The target is a DUF2513 domain-containing protein from Oceanithermus sp.

Target sequence (residues unprefixed): MELDWELFNSILKRVESMPPGDWLQLDDPLEVEHALLLRDGGLVELLDVSTHDGKAVVIKRLTLQGHNYLNHIRNETVYRKLKEYVAQSGGRFAFDVILALAKKYALGLMS

Starting antibody Fv (heavy chain H:, light chain L:, each numbered sequentially): VH: EVQLVQSGPELKKPGASVKVSCKASGYTFTLDPMNWVRQAPGQGLEWMGWIFALLDSTTYADDFKGRFVFSLDTSVSTAYLQISSLKAEDTAVYYCERPLFGNNWGQGTLVTVSS VL: DIQVTQSPSSLSASVGDRVTITCITSTDIYRWLNWYQQKPGKVPKLLISGASRLKPGVPSRFSGSGSGTDFTLTISSLQPEDVATYYCLQDFTTPWTFGQGTKVEIK

The two are predicted to dock like this:
Amino acid sequence: MELDWELFNSILKRVESMPPGDWLQLDDPLEVEHALLLRDGGLVELLDVSTHDGKAVVIKRLTLQGHNYLNHIRNETVYRKLKEYVAQSGGRFAFDVILALAKKYALGLMS
Amino acid sequence: EVQLVQSGPELKKPGASVKVSCKASGYTFTLDPMNWVRQAPGQGLEWMGWIFALLDSTTYADDFKGRFVFSLDTSVSTAYLQISSLKAEDTAVYYCERPLFGNNWGQGTLVTVSS
Amino acid sequence: DIQVTQSPSSLSASVGDRVTITCITSTDIYRWLNWYQQKPGKVPKLLISGASRLKPGVPSRFSGSGSGTDFTLTISSLQPEDVATYYCLQDFTTPWTFGQGTKVEIK
């Protein structure tokens, strides 16, 4: 399965938009796999609600790290630099590297 | 096979109450939310809100806060919509809908409110 | 609440014509827009999720595009069985909001 950086970002944005007490359900195989990677990366808390019908998850909220990542990429310079990195990678990137670069680019702007 | 079977049509007078049922089968009822959708005659679709047993959570769209109450009986895999103090403008088809895994809809329940 | 404005409200086209239906949202909803088809007397059917993801069993003449605030459903070659009302739905955040619908007829 090839990773889609913009899909990661859109899932996180959707979770961020939820009112308190709401949740996000996903049942598309690609979206579920990306959500599981976001959980593994520490950006969301989720429940696995898979059945015999297929895999599905319920995302309950963003973690602090998830919020921080979204705040970093809200800066257009950080976003553009990440987009360039992803484009140059040919779609072969690790999400841990994306998180580290987002923080690095954000800190670079502070100095 | 996933099925959502709703209770039959209702004819009510203004001021009465109605309780629409939606019996689910073919999936684990508590692991999926249930949406309720309204369609007035000749009109479009309107999301009313959802109820979810797993998270003990209910959300209503603003126009449906108050007289509209969602509930569940998980022992018989059934969702309910109760409408109190019925008004003529509540006349509509009410659908229950499972959003996950194929997007299953109940057949709809026509509620008619007339004097 | 996110407003969803669907256009046109109705259209009439010949078999084989390309049909385009548009939804515009009041705020950025990224890709979180769905398209439903409701044939007369039937329950709604989900055609497209996530702006462009065609659901299994839906004919390939249906396609969706757009992101942000502007979204399009396209029927590349209208068929008689496509006579229906089409709705978009934003499910980015609650309350979820449907467009008002587009009635498609064959002339």

All structures and binding outcomes here are computed predictions, and none has been measured.

H:Ser57, in CDR-H2, hydrogen-bonds to the Gly21 backbone and rests against Trp23. What follows from changing H:serine 57 to arginine?

Result: Predicted affinity increases, and this variant becomes the reference. Arginine keeps both contacts and also lies against Gly21, so its length probably covers more of this target loop.

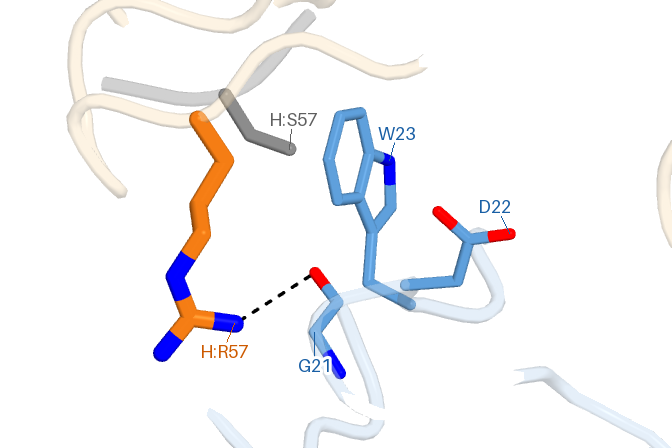
H:serine 57 to arginine near Gly21, Asp22 and Trp23, with the old side chain gray, the new one orange and target residues blue. These views use one predicted model apiece and draw its polar contacts as dashes; the text goes by what most predictions agree on, which may be fewer bonds.

H:Leu100 (CDR-H3) contacts Gln25 and Asp27, while L:Arg53 (CDR-L2) forms salt bridges with Asp28 and Glu31. How does H:leucine 100 to valine fare with L:arginine 53 to tyrosine?

Result: The variant is far inferior by the score and cannot be placed reliably. Losing the charge facing an acidic patch may matter, as may valine's shorter reach.

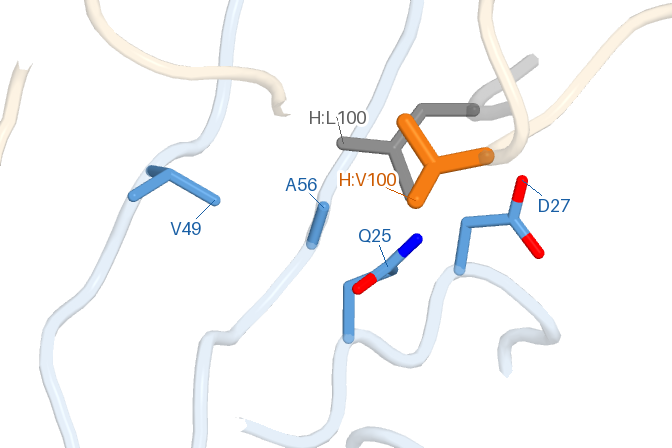
H:leucine 100 to valine, overlaid on the earlier pose, with Gln25, Asp27, Val49 and Ala56.

H:Thr59 (CDR-H2) hydrogen-bonds to Asp22. What if H:threonine 59 to isoleucine accompanies H:leucine 100 to methionine, beside Gln25 and Asp27?

Result: Predicted affinity decreases sharply, and no dependable complex emerges. Isoleucine lacks the hydroxyl that suits Asp22, and methionine may fit differently from leucine. Either could be responsible.

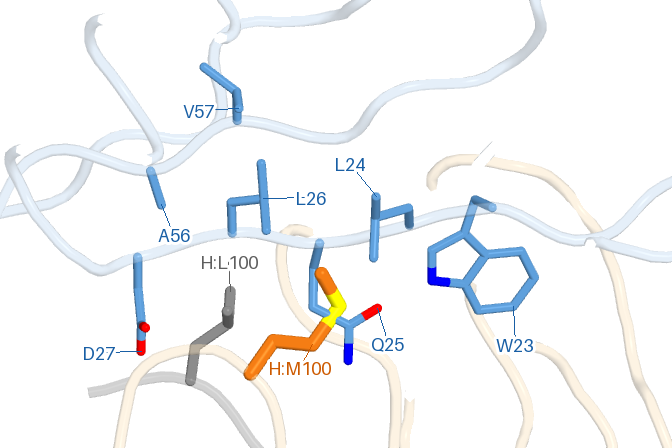
H:leucine 100 to methionine, overlaid on the earlier pose, near Gln25, Asp27 and Ala56.

H:Phe101 (CDR-H3) touches Asp27 and the stretch from Asp53 to Ala56, and its backbone hydrogen-bonds to Asp27. What does H:phenylalanine 101 to proline do?

Result: The variant is far inferior by the score, with its position left uncertain. Proline has neither an aromatic ring nor a backbone NH to offer Asp27, and it may also distort the loop.

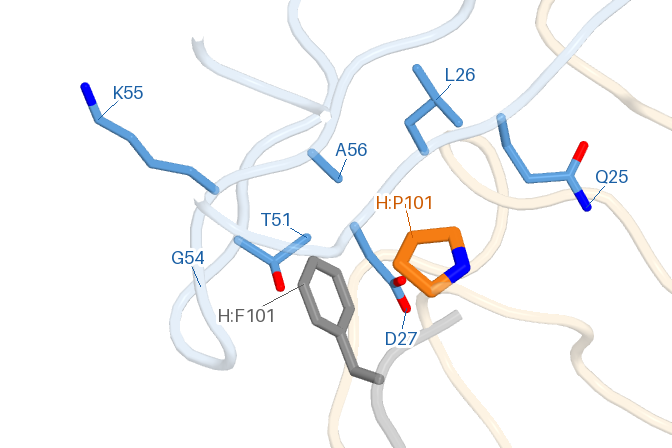
H:phenylalanine 101 to proline, overlaid on the earlier pose, near Asp27, Gly54, Lys55 and Ala56.

L:Trp32 (CDR-L1) bonds to the Ser10 backbone and touches Ile11, Arg14, Leu26 and Glu31. L:Phe92 (CDR-L3) meets Lys13, Arg14 and Ser17. What comes of L:tryptophan 32 to tyrosine with L:phenylalanine 92 to tyrosine?

Result: The modelled interface deteriorates greatly. L:Tyr32 hydrogen-bonds to Ser10 and Glu31 but leaves Ile11 and Leu26, while L:Tyr92 retains only Arg14. The new polar bonds apparently cannot make up for reduced coverage of the helix.

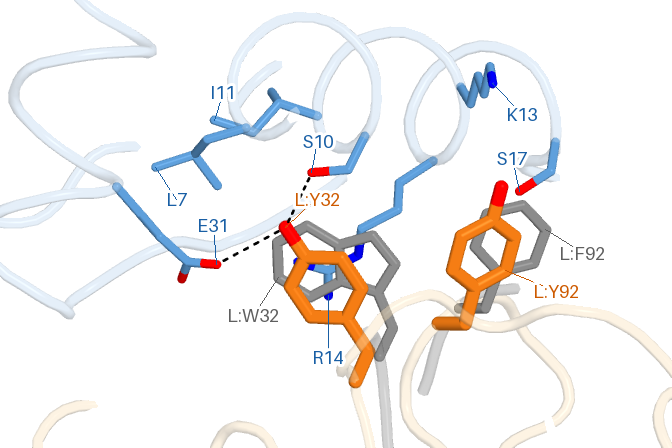
L:tryptophan 32 to tyrosine and L:phenylalanine 92 to tyrosine near Ser10, Ile11, Lys13, Arg14, Ser17 and Glu31.

H:Asp32 (CDR-H1) has no lasting contact with the target, and H:Leu55 (CDR-H2) touches Trp23. How does H:aspartate 32 to serine perform with H:leucine 55 to phenylalanine?

Result: The modelled interface improves, and both changes enter the reference. H:Phe55 reaches Trp23, Leu47, Val58 and Lys60, and H:Arg57 gains a salt bridge with Asp22. The larger ring plausibly suits this mostly hydrophobic patch, though H:Ser32, still out of contact, could help indirectly.

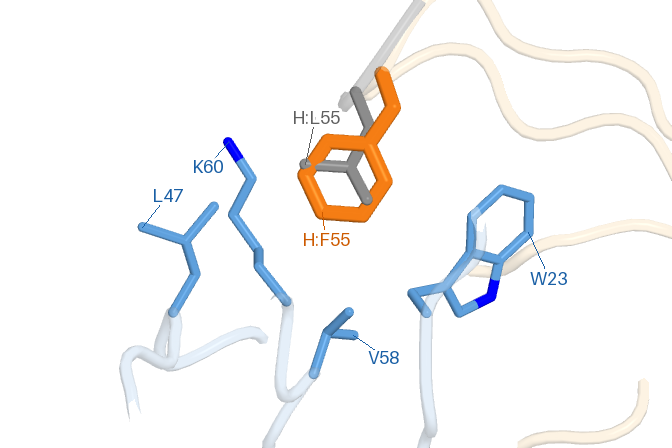
H:leucine 55 to phenylalanine with Trp23, Leu47, Val58 and Lys60.

H:Trp50 (CDR-H2) also lies against Trp23. What is the effect of H:tryptophan 50 to phenylalanine?

Result: Predicted affinity decreases. H:Phe50 no longer holds contact with the target, and H:Pro33 loses Trp23 too. The smaller ring probably cannot span the gap.

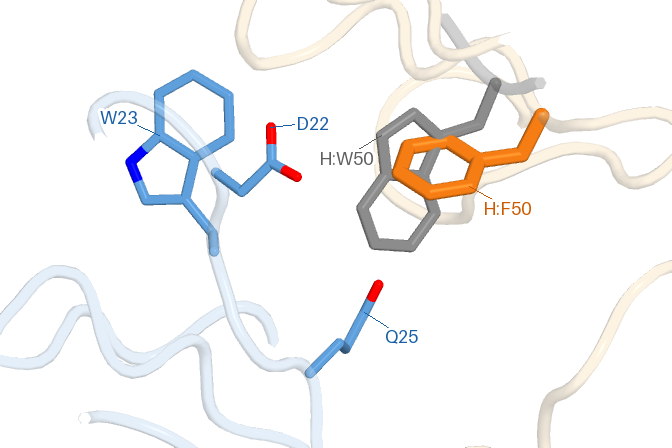
H:tryptophan 50 to phenylalanine with Asp22, Trp23 and Gln25.

H:Phe101 covers Asp27 and the Asp53 loop, and L:Tyr30 (CDR-L1) touches Lys13. What happens with H:phenylalanine 101 to serine and L:tyrosine 30 to phenylalanine?

Result: This variant is inferior by the score. L:Phe30 keeps Lys13. H:Ser101 adds hydrogen bonds to Asp27 but gives up the Asp53 loop, and several heavy-chain contacts with Trp23 vanish. The ring at H:101 may help seat the whole chain.

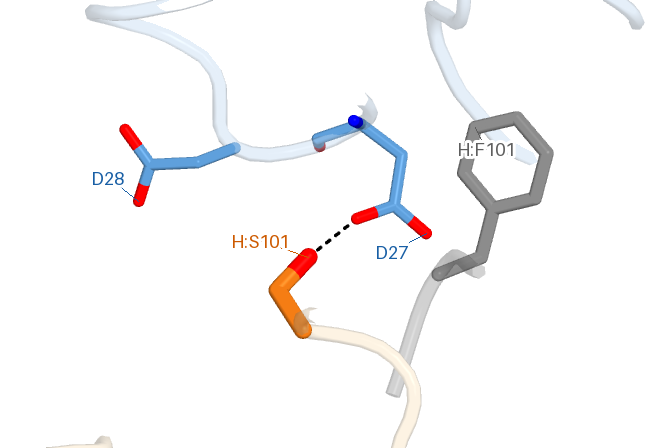
H:phenylalanine 101 to serine with Asp27 and Asp28, the old binder overlaid on the new pose.

H:Leu100 meets Gln25 and Asp27, and L:Arg31 (CDR-L1) meets Leu7. How does H:leucine 100 to glycine fare alongside L:arginine 31 to tyrosine?

Result: The modelled interface deteriorates. Glycine only grazes its former partners, L:Tyr31 merely brushes Ser10, and H:Phe101 loses Asp53 and Lys55. Leucine may brace its neighbour, although the two changes cannot be separated.

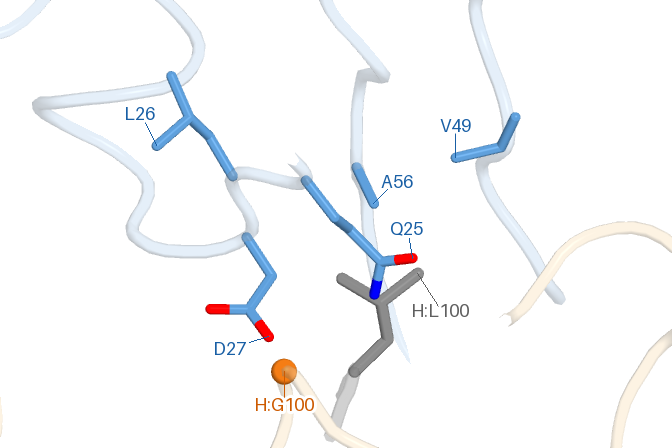
H:leucine 100 to glycine with Gln25, Leu26, Asp27, Val49 and Ala56.

H:Tyr27 (CDR-H1) skims His52 and Asp53, while L:Trp32 sits broadly against the helix around Ser10. What about H:tyrosine 27 to glutamine with L:tryptophan 32 to threonine?

Result: Predicted affinity is about unchanged, and the reference stays. H:Gln27 is out of contact, L:Thr32 keeps only Arg14, and the salt bridge from H:Arg98 to Asp53 disappears. A few heavy-chain contacts appear, but they do not clearly explain this tolerance. Tryptophan seems dispensable here, so its loss alone may not explain the earlier tyrosine pair.

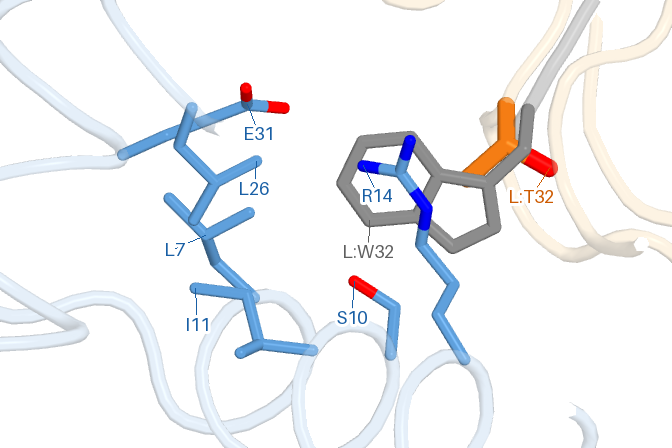
L:tryptophan 32 to threonine near Ser10, Ile11, Arg14, Leu26 and Glu31.

L:Tyr30 rests against Lys13. What does L:tyrosine 30 to glutamine bring?

Result: The variant is level by the score and is not retained. Glutamine only brushes Ser10 and Lys13, suggesting that the ring contributes little.

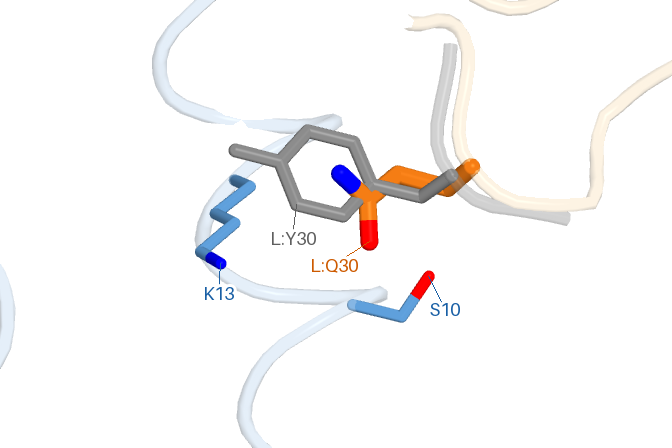
L:tyrosine 30 to glutamine with Ser10 and Lys13.

H:Pro99 (CDR-H3) lightly touches Gln25 and Asp27, and L:Arg31 contacts Leu7. What follows from H:proline 99 to lysine with L:arginine 31 to methionine?

Result: The modelled interface holds about steady, leaving the reference in place. Lysine just grazes Asp27, and methionine contacts Ser10. H:Pro33, H:Trp50 and H:Phe52 all lose Trp23, and the contacts do not reveal why this costs so little.

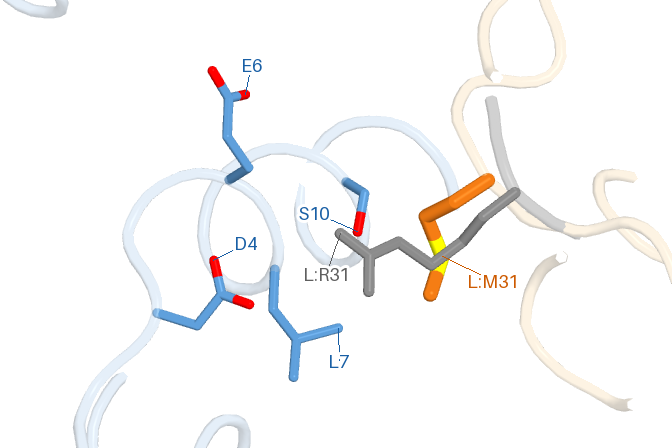
L:arginine 31 to methionine with Asp4, Glu6, Leu7 and Ser10.

H:Leu54 (CDR-H2) makes glancing contact with Leu47 and Val49. How does H:leucine 54 to valine perform?

Result: Predicted affinity decreases. Valine settles against Leu47, but H:Phe55 loses that residue. Branching close to the backbone may disturb the neighbouring ring's fit.

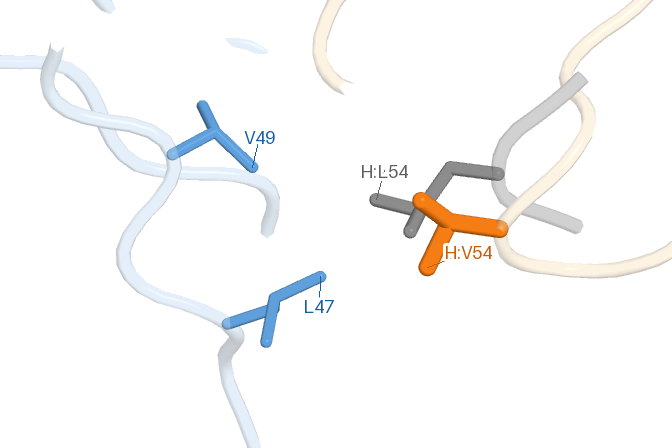
H:leucine 54 to valine with Leu47 and Val49.

H:Thr28 (CDR-H1) skims Thr51, and L:Asp91 (CDR-L3) holds Arg14 through a salt bridge and a backbone hydrogen bond. What comes of H:threonine 28 to phenylalanine with L:aspartate 91 to serine?

Result: The variant is far inferior by the score. H:Phe28 lies against Thr51, while L:Ser91 keeps the backbone bond without the salt bridge. Leaving Arg14 without its countercharge is a likely cause, though that change is not tested alone.

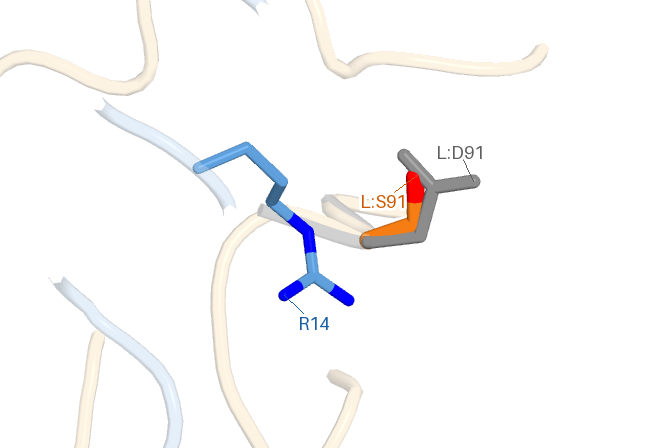
L:aspartate 91 to serine with Arg14.

H:Leu31 (CDR-H1) contacts Val49, and H:Pro99 grazes Gln25 and Asp27. What is the effect of H:leucine 31 to lysine with H:proline 99 to leucine?

Result: Predicted affinity increases, and both changes join the reference. Lysine keeps Val49, adds Thr51 and hydrogen-bonds to the Ser50 backbone, which plausibly suits a long chain with a polar tip. H:Leu99 remains in light contact but could contribute through loop shape.

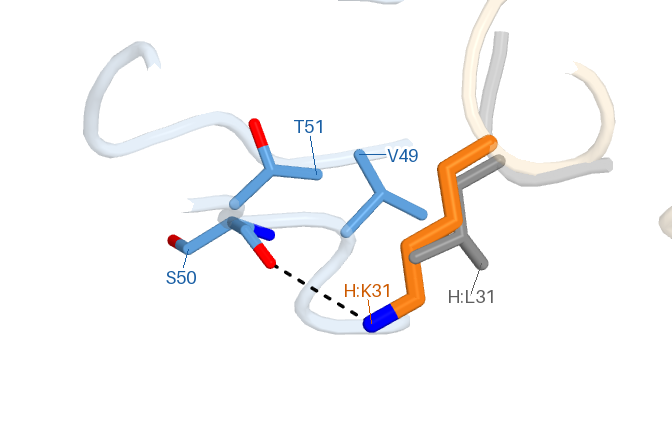
H:leucine 31 to lysine with Val49, Ser50 and Thr51.

This reference is the best design overall, far superior by the score to the start and with a confidently predicted interface. It carries H:Lys31, H:Ser32, H:Phe55, H:Arg57 and H:Leu99: VH: EVQLVQSGPELKKPGASVKVSCKASGYTFTKSPMNWVRQAPGQGLEWMGWIFALFDRTTYADDFKGRFVFSLDTSVSTAYLQISSLKAEDTAVYYCERLLFGNNWGQGTLVTVSS VL: DIQVTQSPSSLSASVGDRVTITCITSTDIYRWLNWYQQKPGKVPKLLISGASRLKPGVPSRFSGSGSGTDFTLTISSLQPEDVATYYCLQDFTTPWTFGQGTKVEIK

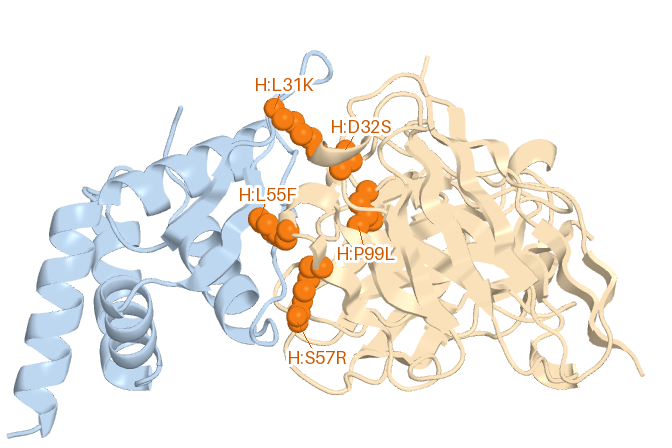
The final complex, target pale blue and binder pale orange, with side chains that differ from the start as orange spheres.

For this target, the predictions favor large hydrophobic side chains around Trp23, Leu47 and Val58: H:Trp50, H:Phe52, H:Leu54 and H:Phe55. They favor long side chains with polar tips, H:Arg57 and H:Lys31, beside the backbone of Gly21 and Ser50. Near Asp27, they favor H:Leu100 and the ring and backbone NH of H:Phe101.

Paired changes suggest, less firmly, keeping L:Asp91 opposite Arg14, L:Arg53 opposite Asp28 and Glu31, the H:Thr59 hydroxyl at Asp22, and L:Phe92 against the helix. L:30 appears permissive, and L:31 and L:32 each tolerate a replacement in one pairing.

The predictions argue against proline at H:101, smaller side chains at H:50 or H:54, removing salt bridges at L:53 or L:91, and trading broad packing for extra hydrogen bonds.